# A minibinder against an arginine repressor

The target is an arginine repressor from an Armatimonadota bacterium, or possibly one domain of it. The site considered here has a helical face that mixes hydrophobic and charged side chains, bordered by a strand and the loop that follows it.

Target sequence: MSETKESRMALIRRLLINLEVPSQEALVRELTQAGFAVTQSSISRDLADIGVEKVRGRYVLRAATEAQVLGIHSARPAGPNLLVLRTSVGAAQVVAYKLDQLGLNEIVGTVAGDDTIFVATTGTEDQFLIMKALGLAEATRKGR

Starting binder, 72 residues: MSKEEMAEFLENALEKGLMEGEYTKEELLEMLSKHPNYDRLAEIYDELIENKGTADFPSIMFDFLDVLYEEQ

Predicted structure:
């Protein structure tokens, strides 16, 4: 490989920090001009991996995932109405309070124990959206 | 037929925020038509639809998007 995903991702981050980037087409142009062989689909995947939002007509980076900021270690669905979050021992109540402050409409409610938070959800799409918003790309899949 | 159904699913996913990106239906159909692993994508899509409403849906959805976005 004459180029790596790491080099491409580093350039994308620099472009998002230093420039107002209004579209994926603009990113494709900048990366192509820098000598990367990219497509719109590869850029879409890169943006999803980075955790990018569009704010006031431009893409912006998050410095860390929300899970990292809040102290959430993992998320695991336990049926369509329960998403189980894990925290450090003794941290669950503070983490749940901070989670509620995010104002995610997908969260019906939370109950915190010592290292575990139960998140009530109305369905599995909401569970996916919560995990995506937290930057927890992986729920553990049985037997995969 | 199957590609048309999946493109409609992807349109809805974009609307709901399940998927990131700015795609027209035509662009989605083009992406599916040129996808290097379409058979694998279709298998995961069937699994995703079968698991709509189960606890496995979120992880299957992440897997589906990973395959959808594979580089050509």
């Amino acid at each position: 490989m004459s180029e790596t995903k790491e080099s491409r991702m580093a350039l994308i981050r620099r472009l998002l920090i230093n420039l107002e980037v209004p579209s994926q087409e603009a990113l494709v142009r900048e990366l192509t001009q820098a000598g990367f062989a990219v497509t719109q689909s590869s850029i879409s995947r890169d943006l999803a991996d980075i955790g990018v939002e569009k704010v006031r007509g431009r893409y912006v980076l998050r410095a860390a995932t929300e899970a990292q900021v809040l102290g959430i270690h993992s998320a695991r669905p336990a049926g369509p109405n329960l998403l189980v979050l894990r925290t450090s021992v003794g941290a669950a109540q503070v983490v749940a309070y901070k989670l509620d402050q995010l104002g995610l409409n997908e969260i019906v409610g939370t109950v915190a124990g010592d290292d575990t938070i139960f998140v009530a959800t109305t369905g599995t799409e909401d569970q996916f959206l919560i995990m995506k918003a937290l930057g927890l790309a992986e729920a553990t899949r049985k037997g995969r | 037929m199957s590609k048309e159904e999946m493109a409609e699913f992807l349109e809805n996913a974009l609307e709901k925020g399940l998927m990131e990106g700015e795609y027209t239906k035509e662009e989605l159909l083009e992406m599916l038509s040129k996808h290097p692993n379409y058979d694998r994508l279709a298998e995961i899509y069937d699994e995703l639809i079968e698991n709509k409403g189960t606890a496995d849906f979120p992880s299957i959805m992440f897997d589906f998007l990973d395959v959808l976005y594979e580089e050509q």

All structures and binding effects described here come from computation, and none is a laboratory measurement.

At the start, the binder's fourth helix lays Phe57, Pro58, Met61 and Phe62 along the target's helical face, the last three meeting at the target's Phe128. From the first helix, Lys16 and Glu20 form salt bridges with the target's Glu125 and Lys132, while Leu18 rests between them near Phe128. The binder's Ala55 lies on the target's Pro77 and Gly79, and its Tyr23 and Tyr69 reach a separate patch around the target's Ser44. Each variant is built on the best design so far, the incumbent, and compared with it.

## The strand edge and the first helix

The first variant has asparagine in place of Ala55, tyrosine in place of Ser59 and methionine in place of Leu65. The modelled interaction gets stronger. Asn55 keeps the contact with the target's Pro77 and adds a hydrogen bond to the backbone of Gly79, which a methyl side chain cannot make. Ser59 had no consistent partner, whereas the tyrosine ring reaches the target's Pro77, Met131, Thr140 and Arg144. Met65, like the leucine, only grazes Phe128. The pose also shifts, so credit cannot be divided, and all three replacements are carried forward.

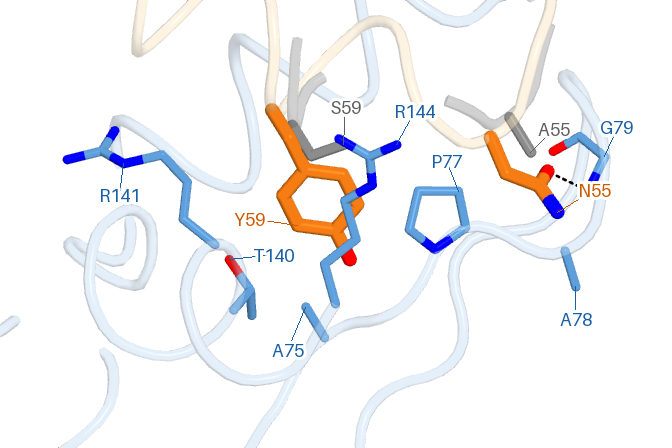
Tyrosine for Ser59 and asparagine for Ala55 near the target's Pro77, Gly79, Thr140 and Arg144, with old side chains gray, new ones orange and target residues blue. In every panel, a dashed line is a polar contact in that particular model; a bond that most other predictions lack is treated as absent in the text.

With isoleucine in place of Glu15 and methionine in place of Leu28, the next variant outperforms the incumbent in silico. Ile15 brushes the target's Leu129, where the glutamate had no lasting contact. Position 28, in the second helix, stays out of the interface. The larger change is indirect: the binder's Lys16 and Leu18 give up contacts, Met19 packs against the target's Glu125, and salt bridges form from Glu11 to the target's Lys132 and from Lys52 to Glu125. The first helix seems to settle differently. Both replacements are kept.

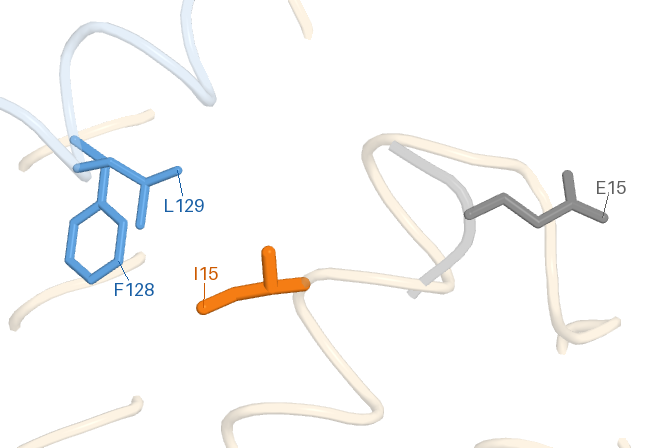
Isoleucine for Glu15 beside the target's Phe128 and Leu129, with the old binder laid onto the new pose.

## The hydrophobic center and its charged rim

Alanine in place of Met19, together with leucine in place of Phe62, is predicted to destabilize the complex severely. In the incumbent, Met19 covers the target's Glu125 and Leu129, and Phe62 sits among Phe128, Met131, Lys132 and Ala137. Both replacements remove hydrophobic bulk, and the variant has no reliable docking geometry from which to read new contacts.

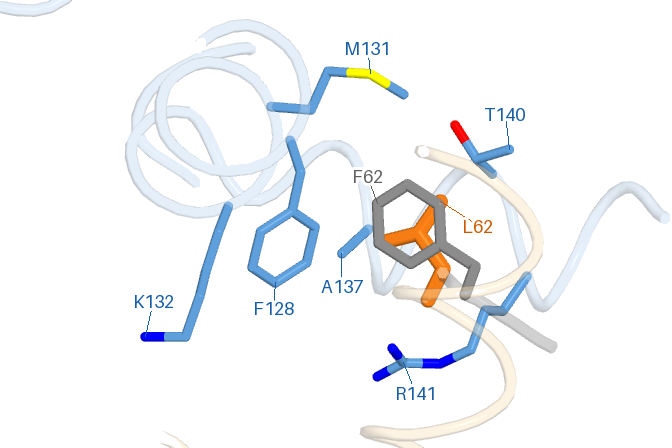
Leucine for Phe62, shown with the target's Phe128, Met131, Lys132 and Ala137.

A variant with tyrosine in place of Glu20 and leucine again in place of Phe62 ranks far lower. Neither residue at position 20 holds on to the target in this pose. Leu62 still meets the target's Phe128 and Ala137 but falls short of Met131 and Lys132, and the binder's Asp63 loses its salt bridge to Arg141. Suspicion falls on the leucine, although it is not the only change.

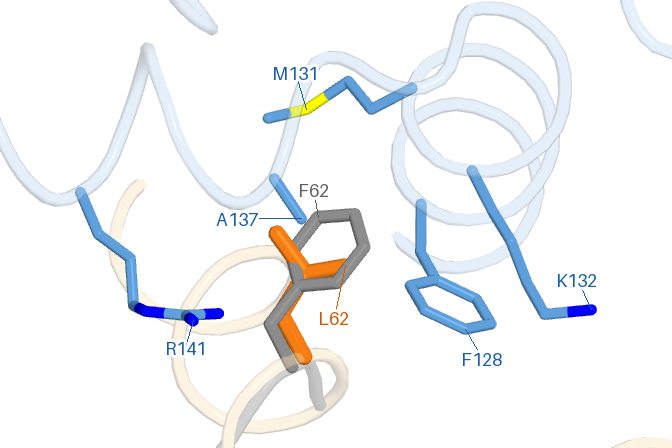
Leucine for Phe62 among the target's Phe128, Met131, Ala137 and Arg141.

Lysine in place of Asp63 and glutamine in place of Met65 are expected to reduce affinity. Asp63 pairs with the target's Arg141 and Arg144, while a lysine, which shares their charge, finds no partner. Met65, by now packed against the target's Phe128, gives way to a polar amide that only skims Phe128 and Lys132. Either loss could outweigh the firmer contact that the binder's Ile15 gains with Leu129.

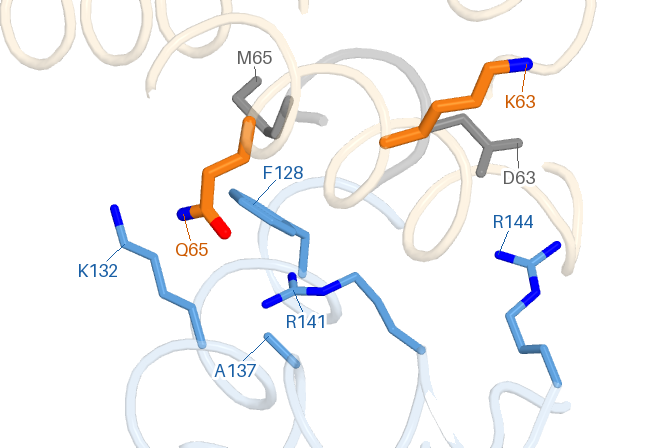
Glutamine for Met65 and lysine for Asp63, with the target's Phe128, Lys132, Arg141 and Arg144.

Leucine in place of Phe62 then appears alone, and the modelled interaction gets much weaker. The leucine retains the target's Phe128 and Ala137 and even gains packing and a backbone hydrogen bond with Arg141, but it loses Met131 and Lys132. The binder's Tyr59 also slips off Arg141. Hydrophobicity alone is evidently insufficient: the broad, flat ring probably fills this surface in a way that a shorter, branched side chain cannot. This replacement could account for both earlier losses that included it.

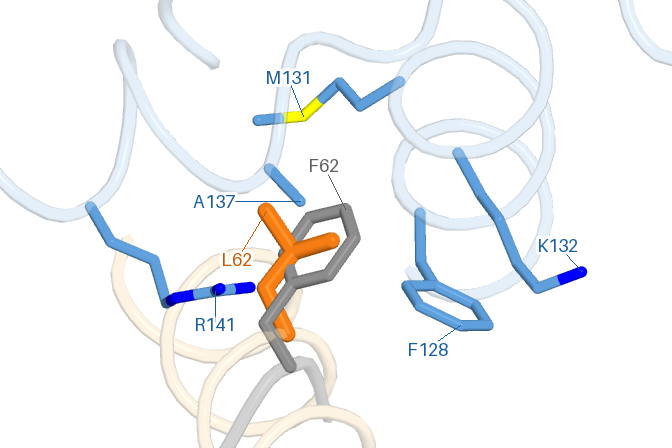
Leucine as the sole replacement for Phe62, facing the target's Phe128, Met131, Lys132, Ala137 and Arg141.

## The fourth helix and the loop before it

Tyrosine in place of Phe57, combined with glutamine in place of Tyr59, underperforms in silico. Tyr57 preserves the packing against the target's Thr124 and Glu125 and adds a hydrogen bond to Glu125. Gln59, however, abandons Pro77 and Met131 and makes only glancing contact with Thr140 and Arg141, and the binder's Asp63 loses its bridge to Arg141. The likelier cost is the missing ring, for which the new hydrogen bond does not compensate.

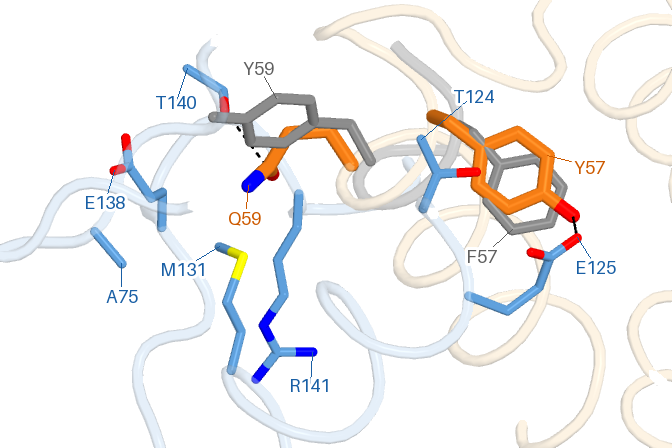
Glutamine for Tyr59 and tyrosine for Phe57, with the target's Thr124, Glu125, Met131, Thr140 and Arg141.

The next variant carries aspartate in place of Gly53, serine in place of Asn55 and isoleucine in place of Met65, and its predicted affinity falls sharply. The backbone hydrogen bond from Gly53 to the target's Thr124 disappears, perhaps because a side chain restricts the loop's shape. Ser55 lacks the asparagine's bond to Gly79, and Ile65 scarcely reaches Phe128. The salt bridge from the binder's Asp63 to Arg141 also goes, leaving several plausible causes.

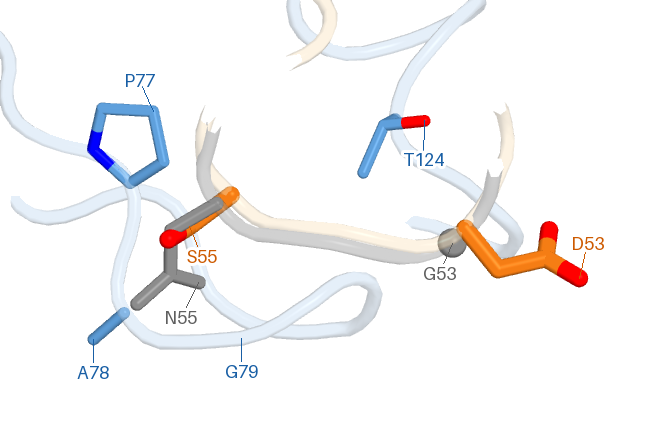
Serine for Asn55 and aspartate for Gly53 beside the target's Pro77, Ala78, Gly79 and Thr124.

Phenylalanine in place of Leu18, leucine in place of Met61 and serine in place of Phe62 rank far below the incumbent. No dependable pose emerges. Leu18 was marginal, just touching the target's Glu125, but Met61 and Phe62 both pressed against Phe128. Since even leucine is a poor substitute at position 62, a small polar serine is the leading suspect.

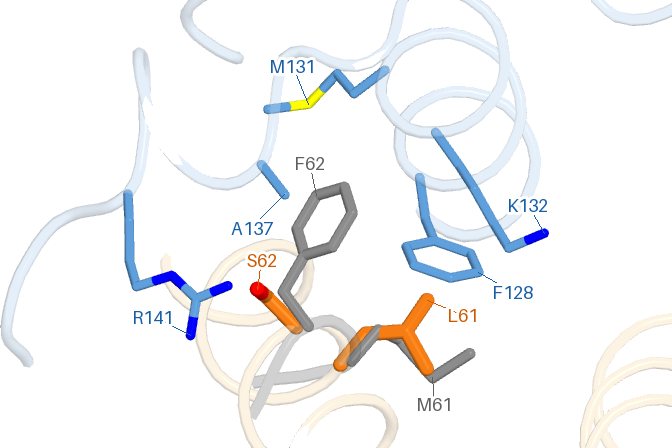
Serine for Phe62 and leucine for Met61 near the target's Phe128 and Met131, with the variant laid onto the earlier design's pose.

With leucine in place of Met19, alanine in place of Asn55 and glutamate in place of Tyr59, the complex is predicted to be far less stable. Its arrangement is too uncertain to inspect. The variant alters the side chain covering the target's Leu129, removes the amide that bonded to Gly79, and puts a charge where a ring lay on Pro77 and Met131. Nearby target arginines apparently do not rescue it.

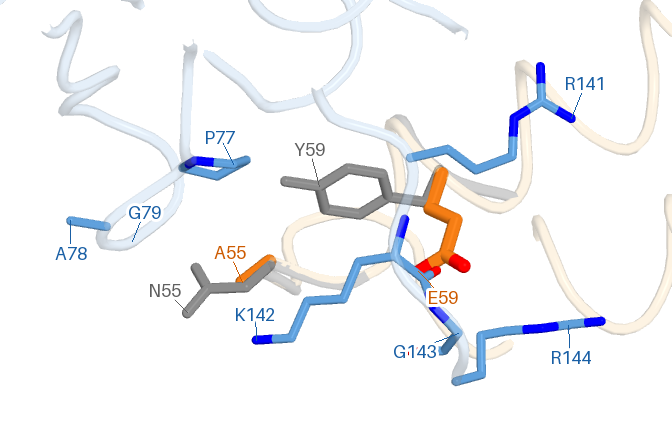
Glutamate for Tyr59 and alanine for Asn55 near the target's Pro77, Gly79, Arg141 and Arg144, with the variant laid onto the earlier design's pose.

Aspartate in place of Glu47, leucine in place of Gly53 and tyrosine in place of Asp66 are expected to reduce affinity greatly. Again the binder cannot be placed with confidence. Glu47, in the third helix, had only a faint contact with the target's Arg144. More seems at stake in Gly53, with its backbone bond to Thr124, and in Asp66, whose salt bridge to Arg141 a neutral tyrosine cannot reproduce.

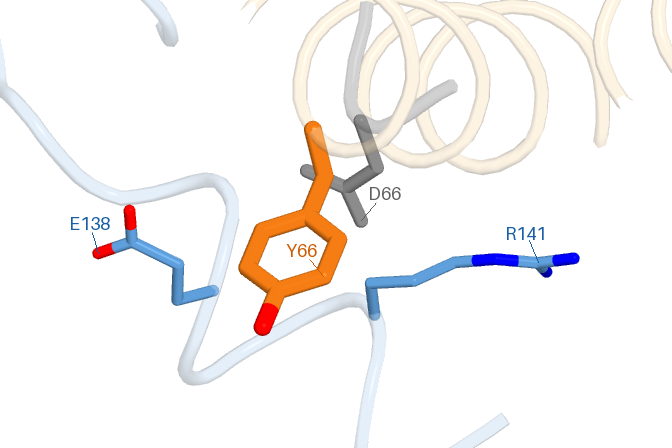
Tyrosine for Asp66, shown with the target's Glu138 and Arg141.

Serine in place of both Asn55 and Tyr59 makes the modelled interaction much weaker. This time Ser55 does bond to the backbone of the target's Gly79, but it no longer packs against Pro77. Ser59 contacts nothing consistently, and the binder's Pro58 comes away from Met131. Keeping the hydrogen bond is not enough, presumably because so much surrounding packing is gone.

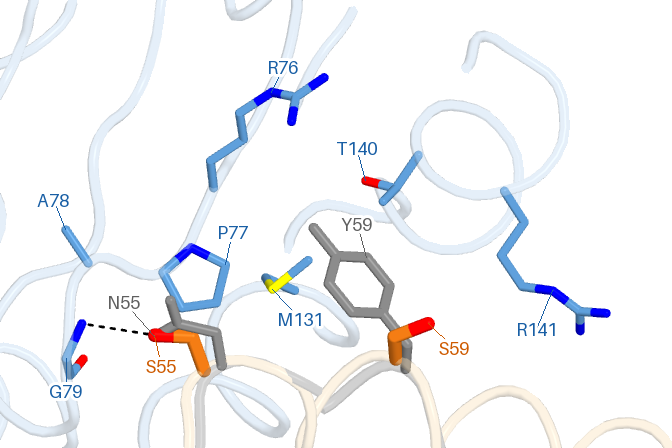
Serines for Tyr59 and Asn55, with the target's Pro77, Gly79, Met131, Thr140 and Arg141.

A variant with phenylalanine in place of Leu18, glutamate in place of Asn55 and aspartate in place of Tyr59 underperforms by a wide margin in silico. Phe18 remains at the fringe of the target's Glu125. Glu55 keeps a bond to the Gly79 backbone but moves from Pro77 to Ala78 and Gly79, while Asp59 merely brushes Thr140 and Arg141. As with the serines, both positions let go of Pro77, which suggests that covering it matters.

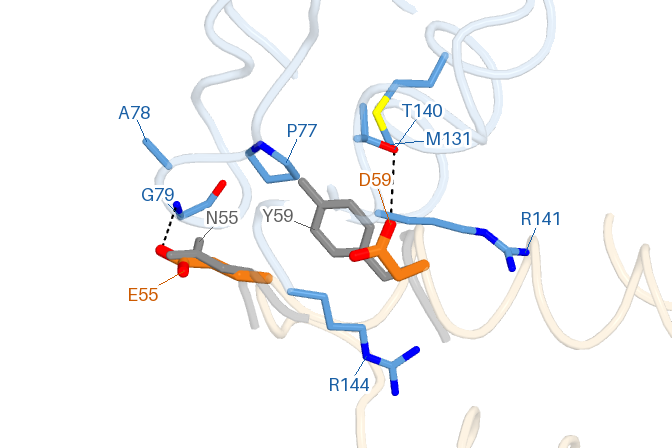
Aspartate for Tyr59 and glutamate for Asn55, with the target's Pro77, Ala78, Gly79, Thr140 and Arg141.

## The first helix and the flanking positions

Alanine in place of Ile15, with no other change, ranks lower. The light contact with the target's Leu129 vanishes, and the binder's older arrangement returns: Lys16 and Leu18 re-engage, while Glu11 and Lys52 lose their salt bridges and Met19 leaves Glu125. A sizeable hydrophobic side chain at position 15 therefore seems to set how the first helix sits, an influence larger than its own contact suggests.

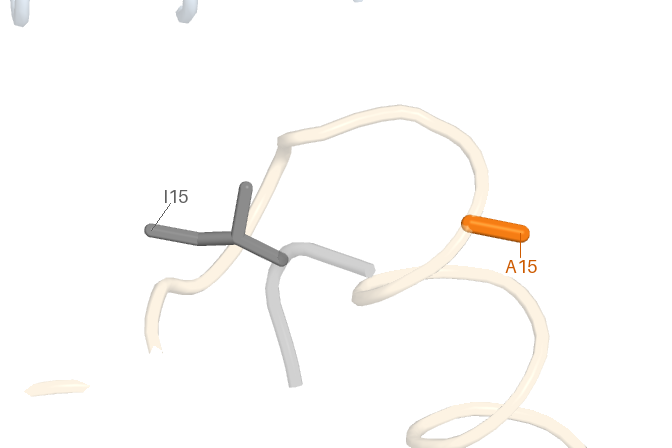
Alanine for Ile15, with the old binder laid onto the new pose and no target residue close enough to be drawn.

Serine in place of Thr54 and tyrosine in place of Asn55 are predicted to destabilize the complex markedly. No trustworthy pose is obtained. Thr54 was only lightly in touch with the target's Thr124, so the more probable cause is the exchange of a compact amide, fitted against Pro77 and Gly79, for a bulky ring.

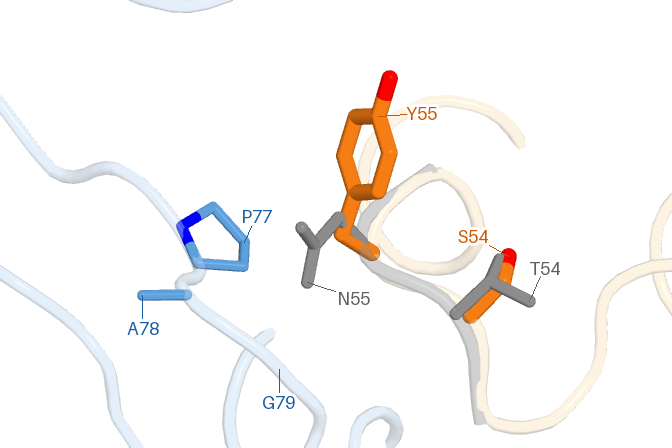
Tyrosine for Asn55 and serine for Thr54 beside the target's Pro77, Ala78 and Gly79.

Leucine in place of Ile15, also a lone replacement, is expected to enhance affinity. Where isoleucine grazed the target's Leu129, leucine packs against Phe128, joining the fourth-helix residues around that ring. The two side chains are isomers, so shape is the likely explanation: leucine branches farther from the backbone, and it also suits helices better. This variant becomes the incumbent.

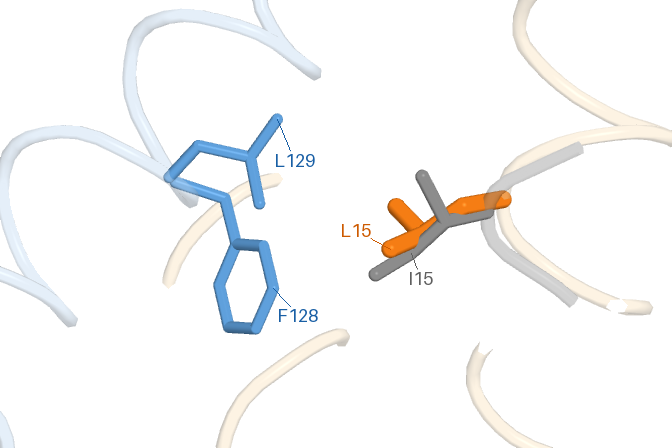
Leucine for Ile15 next to the target's Phe128 and Leu129.

With glutamate in place of both Pro58 and Asp63, and phenylalanine in place of Met65, the design ranks far lower. Its docking is unresolved. Pro58 had nestled among the target's Pro77, Phe128 and Met131, an unwelcoming setting for a carboxylate. A rigid ring at position 65 might also crowd Phe128, whereas the change at 63 preserves charge at what is now a loose contact with the target's arginines.

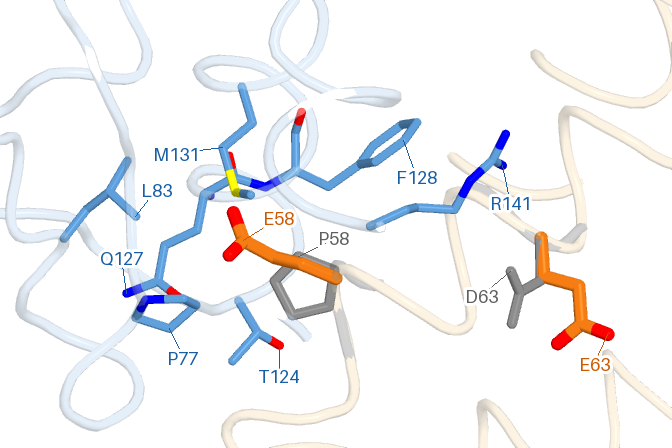
Glutamates for Pro58 and Asp63 near the target's Pro77, Phe128, Met131 and Arg141, with the variant laid onto the earlier design's pose.

Phenylalanine in place of both Leu18 and Thr54 leaves predicted affinity about the same. Phe18 packs more fully against the target's Glu125, Phe54 stays at the edge of Thr124, and the binder's Tyr59 loses contact with Met131. These peripheral positions appear to tolerate bulk without profiting from it, and the incumbent stays.

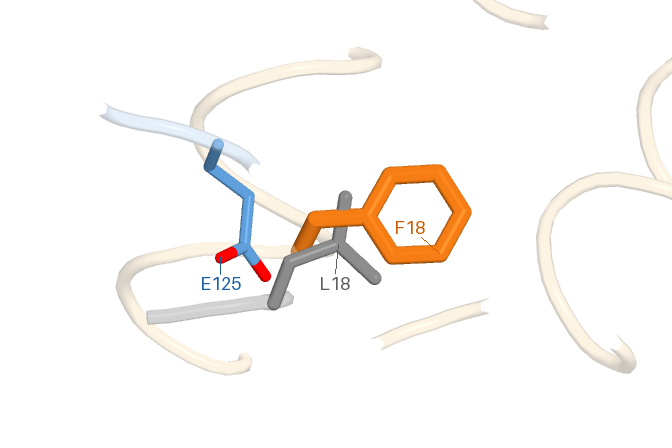
Phenylalanine for Leu18 beside the target's Glu125.

Methionine in place of Leu15, with phenylalanine in place of both Asp63 and Asp66, performs far worse in silico. No credible pose remains. The variant changes the leucine that met the target's Phe128 and removes the negative charges facing Arg141 and Arg144, including the salt bridge from Asp66. Aromatic rings can stack on arginine, but nothing here suggests that they make up for the ion pair.

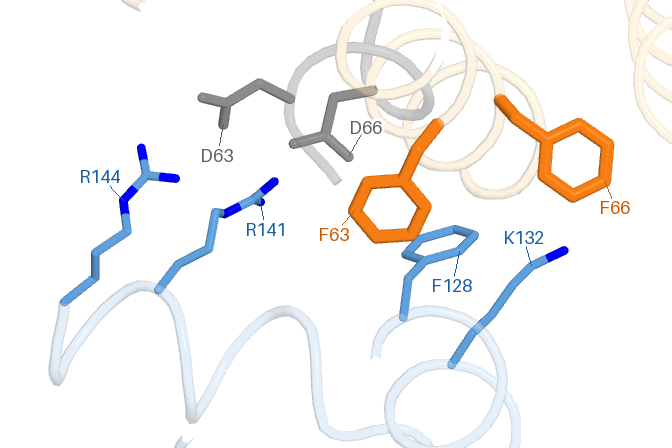
Phenylalanines for Asp66 and Asp63 near the target's Arg141 and Arg144, with the variant laid onto the earlier design's pose.

## The complete interface

The best design overall is the variant that introduced Leu15, which also carries Met28, Asn55, Tyr59 and Met65. It ranks far above the starting design, and its interface is predicted with confidence.

Final sequence: MSKEEMAEFLENALLKGLMEGEYTKEEMLEMLSKHPNYDRLAEIYDELIENKGTNDFPYIMFDFMDVLYEEQ

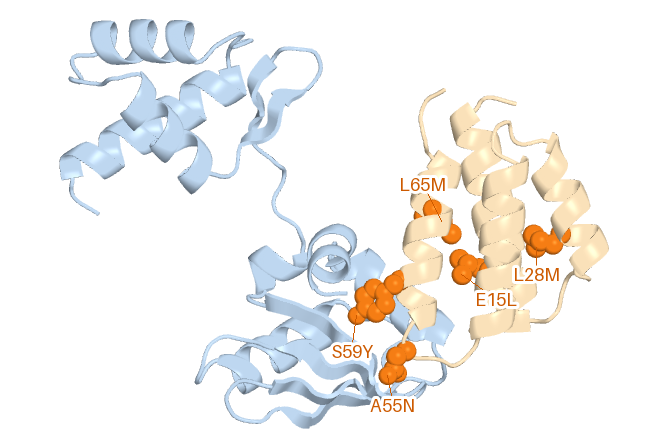
The whole final complex, with the target pale blue, the binder pale orange and the side chains that differ from the start as orange spheres.

The predictions favor a binder that surrounds the target's Phe128 with nonpolar side chains, supplied here by Leu15, Pro58, Met61, Phe62 and Met65. The firmest evidence comes from lone replacements: phenylalanine is much preferred to leucine at position 62, and at position 15 leucine outranks isoleucine, which outranks alanine. The binder's Phe57 and Met19 extend the packing over the target's Thr124, Glu125 and Leu129.

Toward the strand, the favored arrangement has tyrosine at 59 spanning the target's Pro77 and Met131, asparagine at 55 bonding to the Gly79 backbone, and glycine at 53 bonding to Thr124. At the rim, complementary charges pair the binder's Glu11, Lys52 and Asp66 with the target's Lys132, Glu125 and Arg141, respectively. These preferences are less certain, since they rest on modelled contacts and combined replacements.

The predictions argue against shrinking Phe62 and, more tentatively, against small or acidic residues at 59, charge at 58, a side chain at 53, a bulky ring at 55, and loss of the acidic residues that face the target's arginines.